Nanobody design against a bacterial translation elongation factor-like protein

Target sequence (possibly one domain of the protein): MFSEGVRSDQVVGEITHFFPRIQVVVVKMLKGSMRMGDRVRIKGKTTDFTQPVRSMQIESVDVKVVRKGQIIGLKVEQEARVGDKVYKLP

Starting nanobody, numbered sequentially along the chain: QVQLVESGGGLVQAGGSLRLSCAVSGRISKNIIIGWFRQAPGKEREFVAGILPKEPVSYVADSAKGRFTISRDNAKNSVYLQMDSLKPEDTALYYCAAIEPTKKREDTNPDKQMYWGQGTQVTVSS

Co-folded model of the target and the binder:
């Protein structure tokens, strides 16, 4: 039986900042990797949505892949909050 | 209160470069973005680039990618926008802004989390 919730082993990052005027979150990568075009779920106490990764930047430069330890700007389609988790979907 | 003073604007030929500076003073949250917006005549202000004070994180809008670089000098409490390969469509009033990251509810007007400088004019002649 499959759980419809998210699994903790899919967590790749945590949101440390949200800037609604520009629709960007700052994500600290905690484990694994995230690539352009991946589907991700952003989930927290009041947040739950899925989107593709459409724009990621490090130091104002577009990047195709990010990994543990990196801190990135990620364009988001909906509101998120500090502390929300980013889950990589299959 | 956060205070922002822009400088470095001017007239430049297409293809040229300018470096804008934003002197930041007053009470600054560690989670605030310092960024640049611009407003061309008849248009709304649009985001150009932003940088966090303590993280190696900066973000550039699509219109500025590959041409503009944002940087920070913490010793001088300043943020810089290096603008290269300037085009006439870059002509605008450029504002430094402080952007608060915190939102309690989605219906809060995000412009109320903004602090603005007075602007510096950039004019790019063809």
């Amino acid at each position: 039986m499959f759980s419809e919730g998210v699994r903790s082993d899919q967590v790749v990052g945590e949101i440390t900042h949200f800037f609604p005027r520009i629709q960007v979150v700052v994500v600290k990568m905690l484990k694994g990797s995230m690539r352009m075009g991946d589907r991700v779920r952003i989930k927290g106490k009041t947040t739950d949505f899925t989107q593709p990764v459409r724009s990621m930047q490090i130091e104002s430069v577009d990047v195709k892949v990010v990994r543990k330890g990196q801190i990135i700007g990620l364009k988001v389609e909906q509101e998120a909050r500090v502390g929300d988790k980013v889950y990589k979907l299959p | 209160q956060v205070q922002l003073v822009e400088s470095g604007g001017g007239l430049v030929q297409a293809g040229g470069s300018l470096r804008l500076s934003c002197a930041v003073s007053g009470r600054i949250s560690k989670n605030i973005i310092i960024g640049w917006f611009r407003q061309a005549p008849g248009k709304e202000r649009e985001f150009v680039a932003g940088i966090l004070p303590k993280e190696p994180v900066s973000y550039v809008a699509d219109s500025a990618k590959g041409r503009f670089t944002i940087s920070r000098d913490n010793a001088k409490n300043s943020v810089y926008l290096q603008m290269d390969s300037l085009k006439p469509e870059d002509t605008a009033l450029y504002y430094c802004a402080a952007i608060e990251p915190t939102k309690k509810r989605e219906d809060t007007n995000p412009d109320k989390q903004m602090y603005w400088g007075q602007g510096t004019q950039v004019t790019v002649s063809s």

Every structure and binding outcome described here is a computational prediction, not a measurement.

Design 1. The mutation T102E changes a threonine in the binder's CDR3 that only grazes target Phe18. Status of T102E: predicted affinity retained from the parent sequence, which is the starting nanobody. Glu102 packs on Phe18 and forms a backbone-to-backbone hydrogen bond with it, but also lies near the negative charge of target Glu79, and binder Leu52 stops packing on target His17. The gains and costs may cancel, and the parent is unchanged.

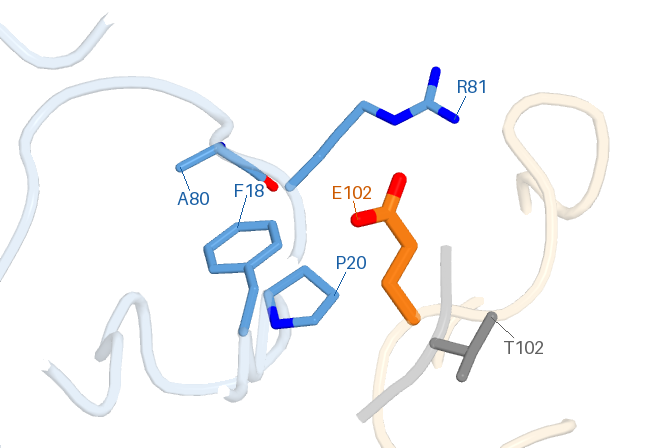
T102E near target Phe18, Pro20 and Arg81, with the old side chain gray, the new one orange and target residues blue. Only one of the repeated predictions is pictured each time, with dashes for its possible hydrogen bonds; a bond that most other predictions lack is treated as absent in the text.

Design 2. L52I/P56S/T102S/R105K alters CDR2 and CDR3. Binder Leu52 packs on target His17, Phe19 and Val26, while Pro56 brushes target Glu59, Thr102 brushes Phe18, and Arg105 brushes Glu79 and Arg81. Where these mutations are made, the binder's predicted affinity is preserved. The pose shifts, and Ile52 keeps His17 and Phe19 but loses Val26. The other new side chains make little or no contact. At target Arg81, binder Asp107 gains a backbone hydrogen bond, while binder Pro110 leaves target Arg21. This looks like an even exchange, and the parent stays.

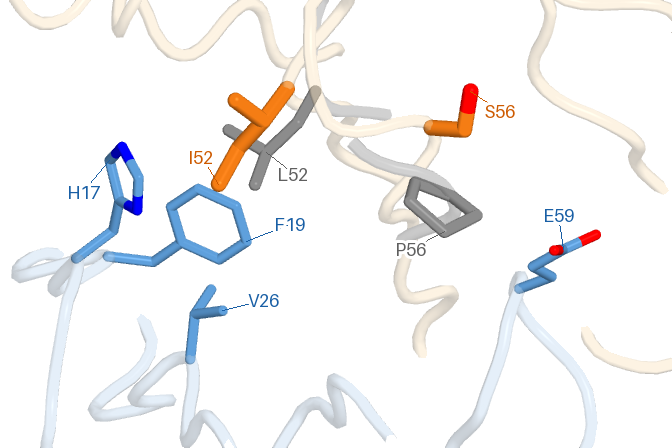
L52I and P56S with target His17, Phe19, Val26 and Glu59.

Design 3. P56D puts an acid in CDR2, where the proline sits at the fringe of target Glu59. With P56D in place, predicted binding stays about level. Asp56 brings a like charge close to Glu59, and binder Pro110 and Asp111 lose their packing and salt bridge with target Arg21. Binder Thr102 gains packing on target Pro20. The contacts do not fully explain why these drawbacks cost so little. The mutation is not kept.

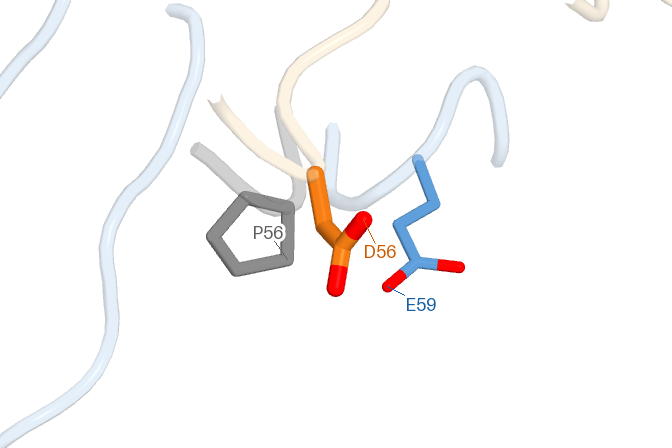
P56D beside target Glu59.

Design 4. P56Y/S58N/Y59R/M114I reaches into the middle of the CDR2 contact. Binder Ser58 hydrogen-bonds to target Ser60 through backbone and side chain. Binder Tyr59 packs on target Val24, Gln57 and Gly73 and hydrogen-bonds to Ser55. Binder Pro56 grazes target Glu59, and Met114 in CDR3 packs on target Arg21. Status of this set: predicted affinity diminished versus the parent sequence. No reliable pose emerges, so the new contacts are unknown. Disturbing the well-connected Ser58 and Tyr59 is a plausible cause, though no single mutation can be blamed.

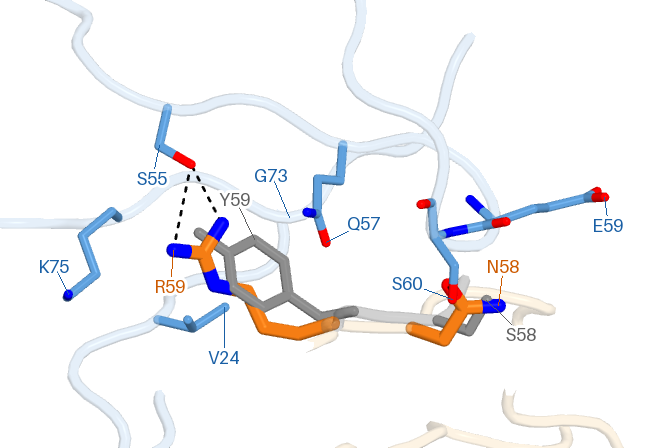
Y59R and S58N with target Val24, Ser55, Gln57, Ser60 and Gly73.

Design 5. I33R/P56S/Y59W/D111R touches all three CDRs. Binder Ile33 packs on target Phe19, and Asp111 forms a salt bridge with target Arg21. Binder Pro56 and Tyr59 sit as before, by Glu59 and against the target strands. Where these mutations are made, modelled affinity slips, and the complex cannot be placed with confidence. Arg111 would face a like charge, Arg33 would replace a hydrophobic contact with a charged group, and tryptophan lacks the tyrosine hydroxyl. Any of these could contribute, and the set is dropped.

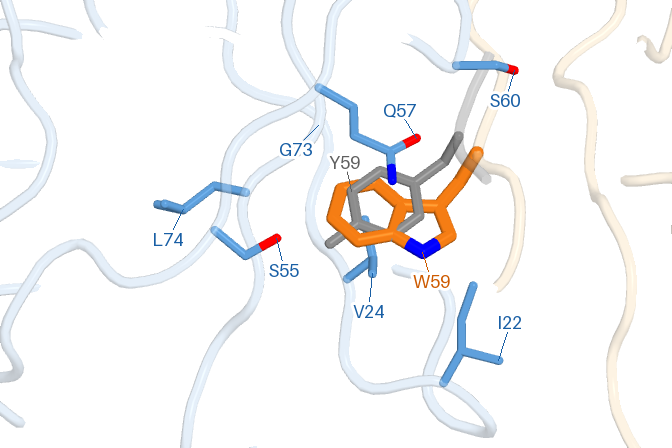
Y59W with target Val24, Ser55, Gln57 and Gly73.

Design 6. I33Y/E100Y/K104W/D111W introduces aromatics in CDR1 and CDR3. Binder Ile33 rests on target Phe19, which Glu100 only skims. Binder Lys104 skims target Arg81, and Asp111 pairs with target Arg21. With these mutations in place, predicted binding falls. The model gives no trustworthy pose. So many large rings may crowd the interface or reshape CDR3, but their effects cannot be separated. The parent stands.

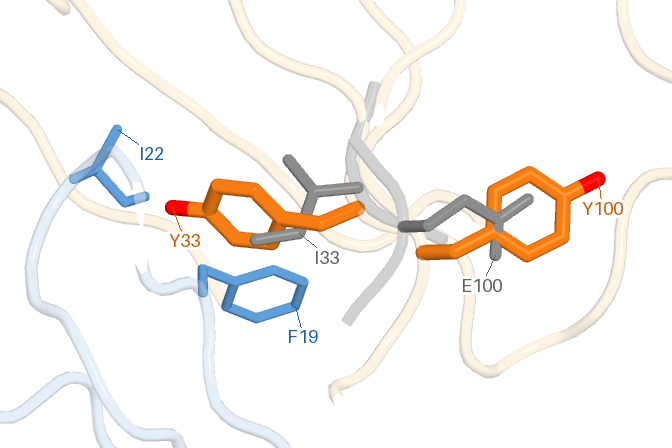
I33Y and E100Y with target Phe19 and Ile22.

Design 7. E106S shortens a CDR3 residue that has no consistent contact with the target. Status of E106S: predicted affinity retained from the parent sequence. Ser106 makes only a glancing contact with target Arg81, so the position probably matters little to the interface. The mutation is not carried forward.

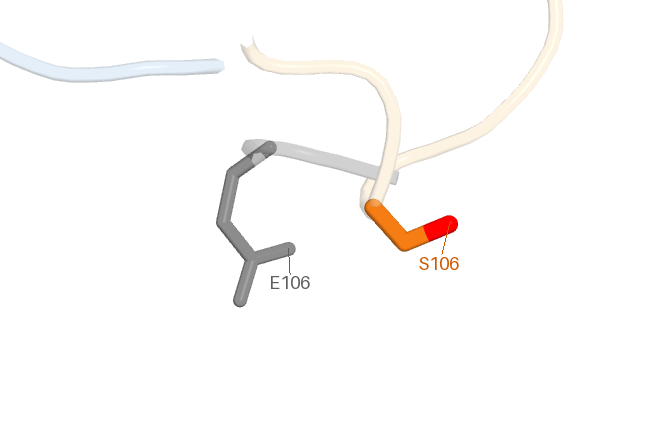
E106S, with the old binder laid onto the new pose and no target residue near enough to draw.

Design 8. S58I/Y59K/R105Q/P110S replaces the binder's Ser58, bonded to target Ser60, and Tyr59, which lies on target Val24, Gln57 and Gly73. In CDR3, Arg105 lightly touches target Glu79 and Arg81, and Pro110 packs on target Arg21. Where this set is made, computed affinity slips. The pose is too uncertain to read. Isoleucine has no hydroxyl and lysine no ring, so the CDR2 mutations are likely suspects, although the CDR3 mutations may share the cost. None is kept.

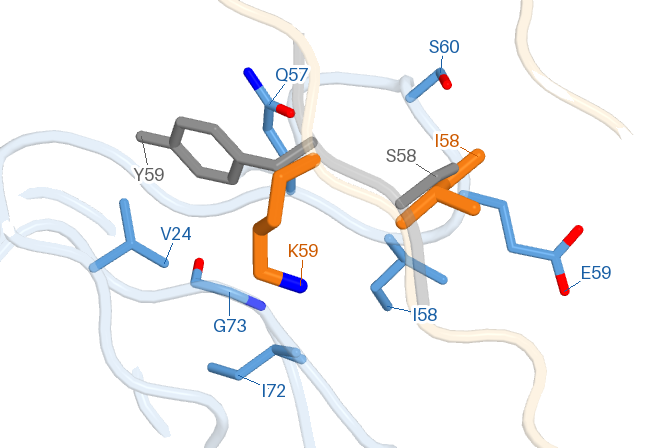
Y59K and S58I with target Val24, Gln57, Ser60 and Gly73.

Design 9. L52K places a charge in CDR2, where the leucine packs on target His17, Phe19 and Val26. With L52K in place, predicted binding stays roughly level. Lys52 gives up that packing and hydrogen-bonds to His17 instead. Histidine can accommodate both polar and nonpolar partners, which may explain the even trade. The parent is unchanged.

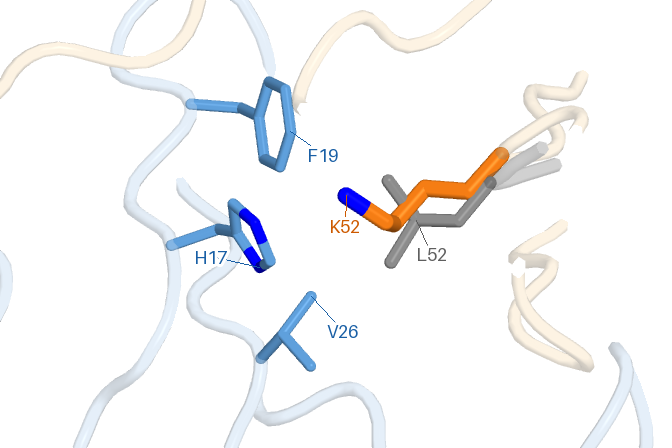
L52K with target His17, Phe19 and Val26.

Design 10. I99M changes a CDR3 isoleucine that is only just in reach of target Phe19. Status of I99M: predicted affinity improved over the parent sequence. Met99 packs on target Ile22, and binder Thr102 now packs on target Phe18 and Pro20. The longer, unbranched side chain seems to reach a hydrophobic surface that isoleucine misses, perhaps seating CDR3 more closely. This design becomes the parent sequence.

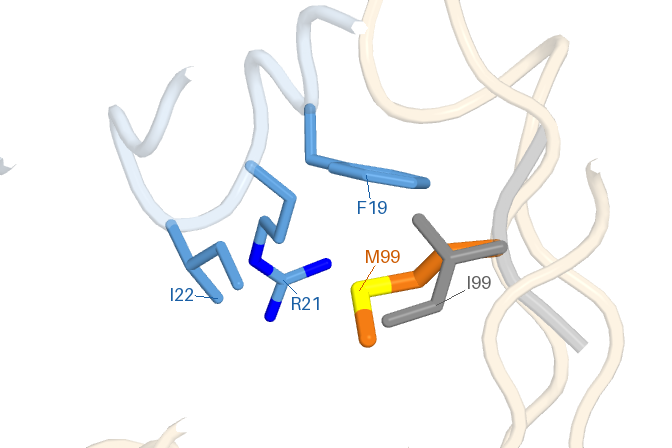
I99M with target Phe19, Arg21 and Ile22.

Design 11. P56I/Y59D/T102A/Q113G is made on the new parent. Binder Pro56 grazes target Glu59. Tyr59 keeps its earlier contacts, plus a backbone hydrogen bond to target Ser60. Binder Thr102 packs on target Phe18 and Pro20 and bonds to the Phe18 backbone, while Gln113 has no stable contact. Where these mutations are made, predicted affinity slips. Ala102 preserves the threonine's contacts, and Ile56 gains a backbone bond with Glu59. Asp59 forms a salt bridge with target Lys75 and a backbone bond to target Gln57, but the ring's packing is gone. Binder Ser58 trades its backbone pairing with Ser60 for other contacts, and binder Val60 loses Gln57 and Ser60. The new polar contacts apparently do not repay this rearrangement, and the set is dropped.

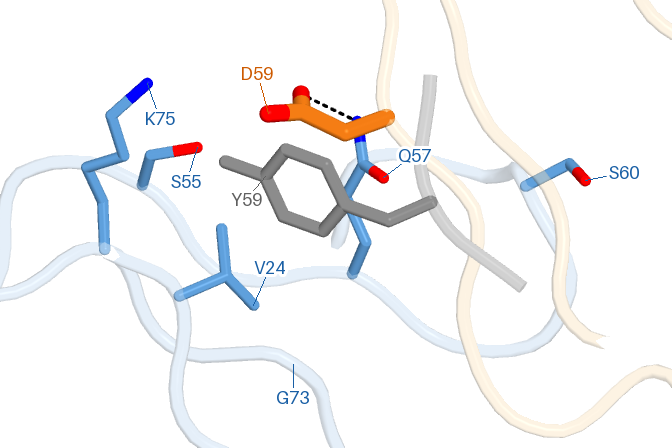
Y59D with target Val24, Ser55, Gln57 and Lys75.

Design 12. L52I is made alone, in a parent where binder Leu52 only brushes target His17 and Phe19. With L52I in place, modelled binding stays about level. Ile52 packs on both rings, yet the closer contact brings no clear benefit. Together with L52K, this suggests a tolerant position. The parent keeps its leucine.

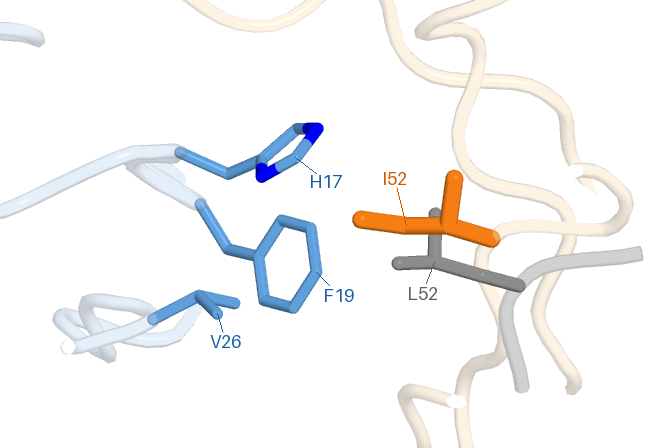
L52I with target His17, Phe19 and Val26.

Design 13. Y59G removes the binder side chain that packs on target Val24, Gln57 and Gly73 and hydrogen-bonds to Ser55. Status of Y59G: predicted affinity greatly diminished versus the parent sequence. No dependable pose remains, and here one mutation is responsible. Target Gly73 has no side chain, so it probably leaves a flat spot that suits a ring, with Ser55 nearby to meet the hydroxyl. Glycine supplies neither and may also loosen CDR2. Tyr59 stays.

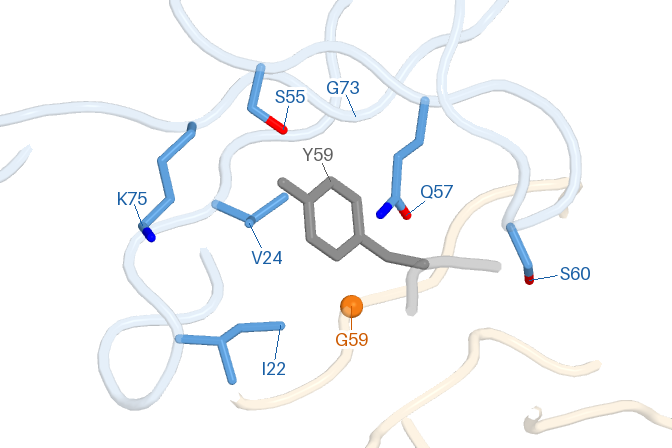
Y59G with target Val24, Ser55, Gln57 and Gly73.

Design 14. S58M replaces the CDR2 serine that hydrogen-bonds to the backbone and side chain of target Ser60. Where S58M is made, predicted affinity slips. Met58 packs on target Glu59 and Ser60, but those hydrogen bonds disappear, as does the backbone bond from binder Tyr59 to Ser60. This polar target loop appears to prefer a small hydroxyl side chain that lets the backbones approach. The mutation is discarded.

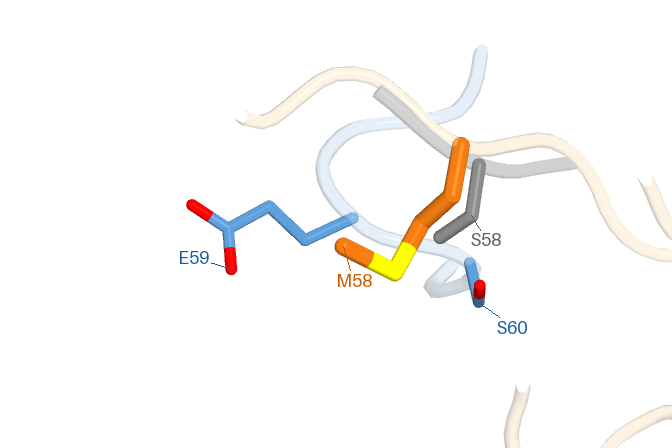
S58M with target Glu59 and Ser60.

Design 15. L52I/E100P/P101S/T102E combines a CDR2 mutation with a rewritten stretch of CDR3. Binder Leu52 grazes target His17 and Phe19, Glu100 grazes Phe19, and Pro101 packs on both. Binder Thr102 lies on target Phe18 and Pro20 and bonds to the Phe18 backbone. With these mutations in place, predicted binding rises. Ile52 and Ser101 pack on His17 and Phe19, and Ser101 adds a hydrogen bond to the Phe18 backbone. Glu102 keeps the Phe18 contacts and forms a salt bridge with target Arg81. Pro100 makes only light contact, and binder Phe37 and Met99 lose their packing on target Ile22. The added polar bonds may explain the gain, but L52I and T102E were each neutral alone in earlier parents, so credit goes to the set. It becomes the parent sequence.

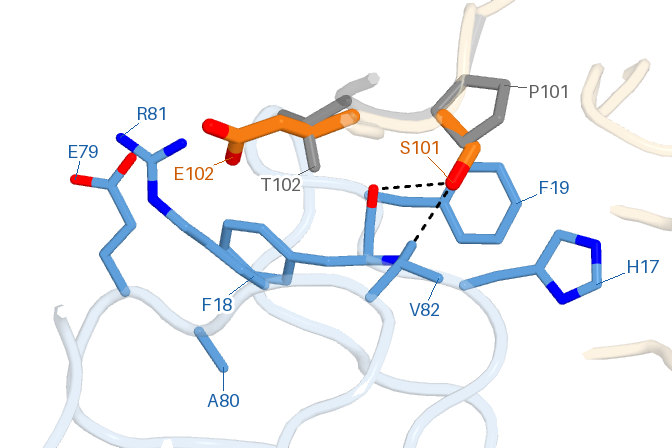
T102E and P101S with target His17, Phe18, Phe19 and Arg81.

Design 16. I33M changes the CDR1 isoleucine that packs on target Phe19. Status of I33M: predicted affinity greatly improved over the parent sequence. Met33 still packs on Phe19, so the visible gains lie elsewhere. Binder Phe37 and Met99 return to target Ile22, and framework Trp116 packs on target Arg21. A flexible, unbranched side chain may fit the ring in a way that lets the neighboring surfaces close together. The mutation is kept.

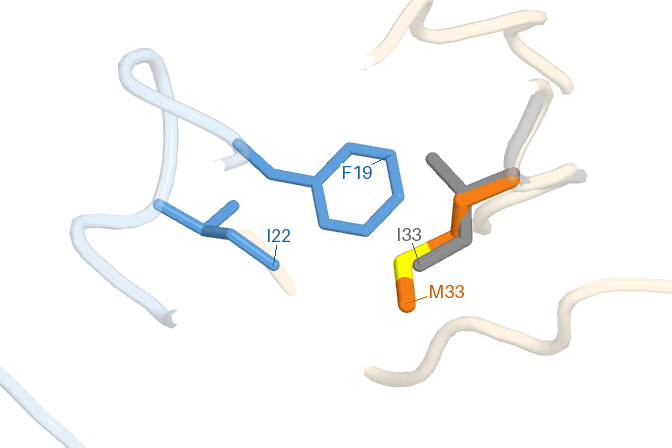
I33M with target Phe19 and Ile22.

The best design carries I33M/L52I/I99M/E100P/P101S/T102E. Its interface is modelled with confidence, and it is predicted to bind far better than the starting nanobody.

Final sequence: QVQLVESGGGLVQAGGSLRLSCAVSGRISKNIMIGWFRQAPGKEREFVAGIIPKEPVSYVADSAKGRFTISRDNAKNSVYLQMDSLKPEDTALYYCAAMPSEKKREDTNPDKQMYWGQGTQVTVSS

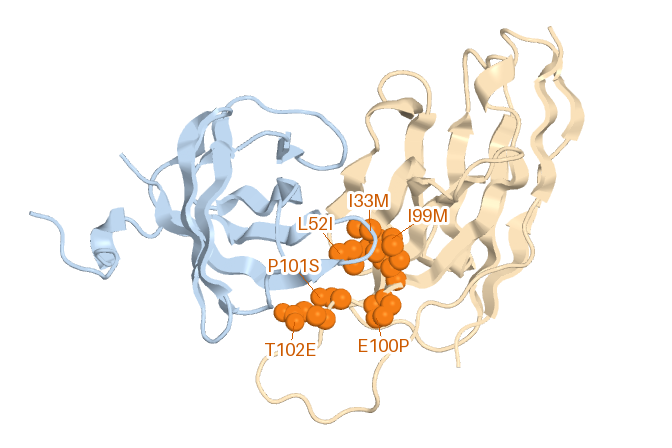
The whole final complex, with the target pale blue, the binder pale orange and side chains that differ from the start as orange spheres.

The predictions favor a binder that holds two areas of this target. The first runs from target His17 to Ile22. Flexible hydrophobic side chains suit Phe19 and Ile22, and methionines at binder positions 33 and 99 each help as single mutations. Framework Phe37 and Phe47 also cover Ile22, while Phe37, Met114 and Trp116 pack on target Arg21. Binder Ser101 and Glu102, favored as part of a set, bond to the Phe18 backbone, and the acid pairs with target Arg81. Binder position 52 accepts leucine, isoleucine or lysine.

The second area centers on target Val24, Ser55, Gln57, Ser60 and Gly73. Here the predictions favor tyrosine at binder position 59 and a small hydrogen-bonding serine at 58, with framework Lys65 pairing with target Asp62. Every design that replaces Ser58 or Tyr59 fares worse, so both are best left alone. The predictions also disfavor the sets that put arginine or tyrosine at binder position 33 along with arginine or tryptophan at 111, although those mutations are never tested separately.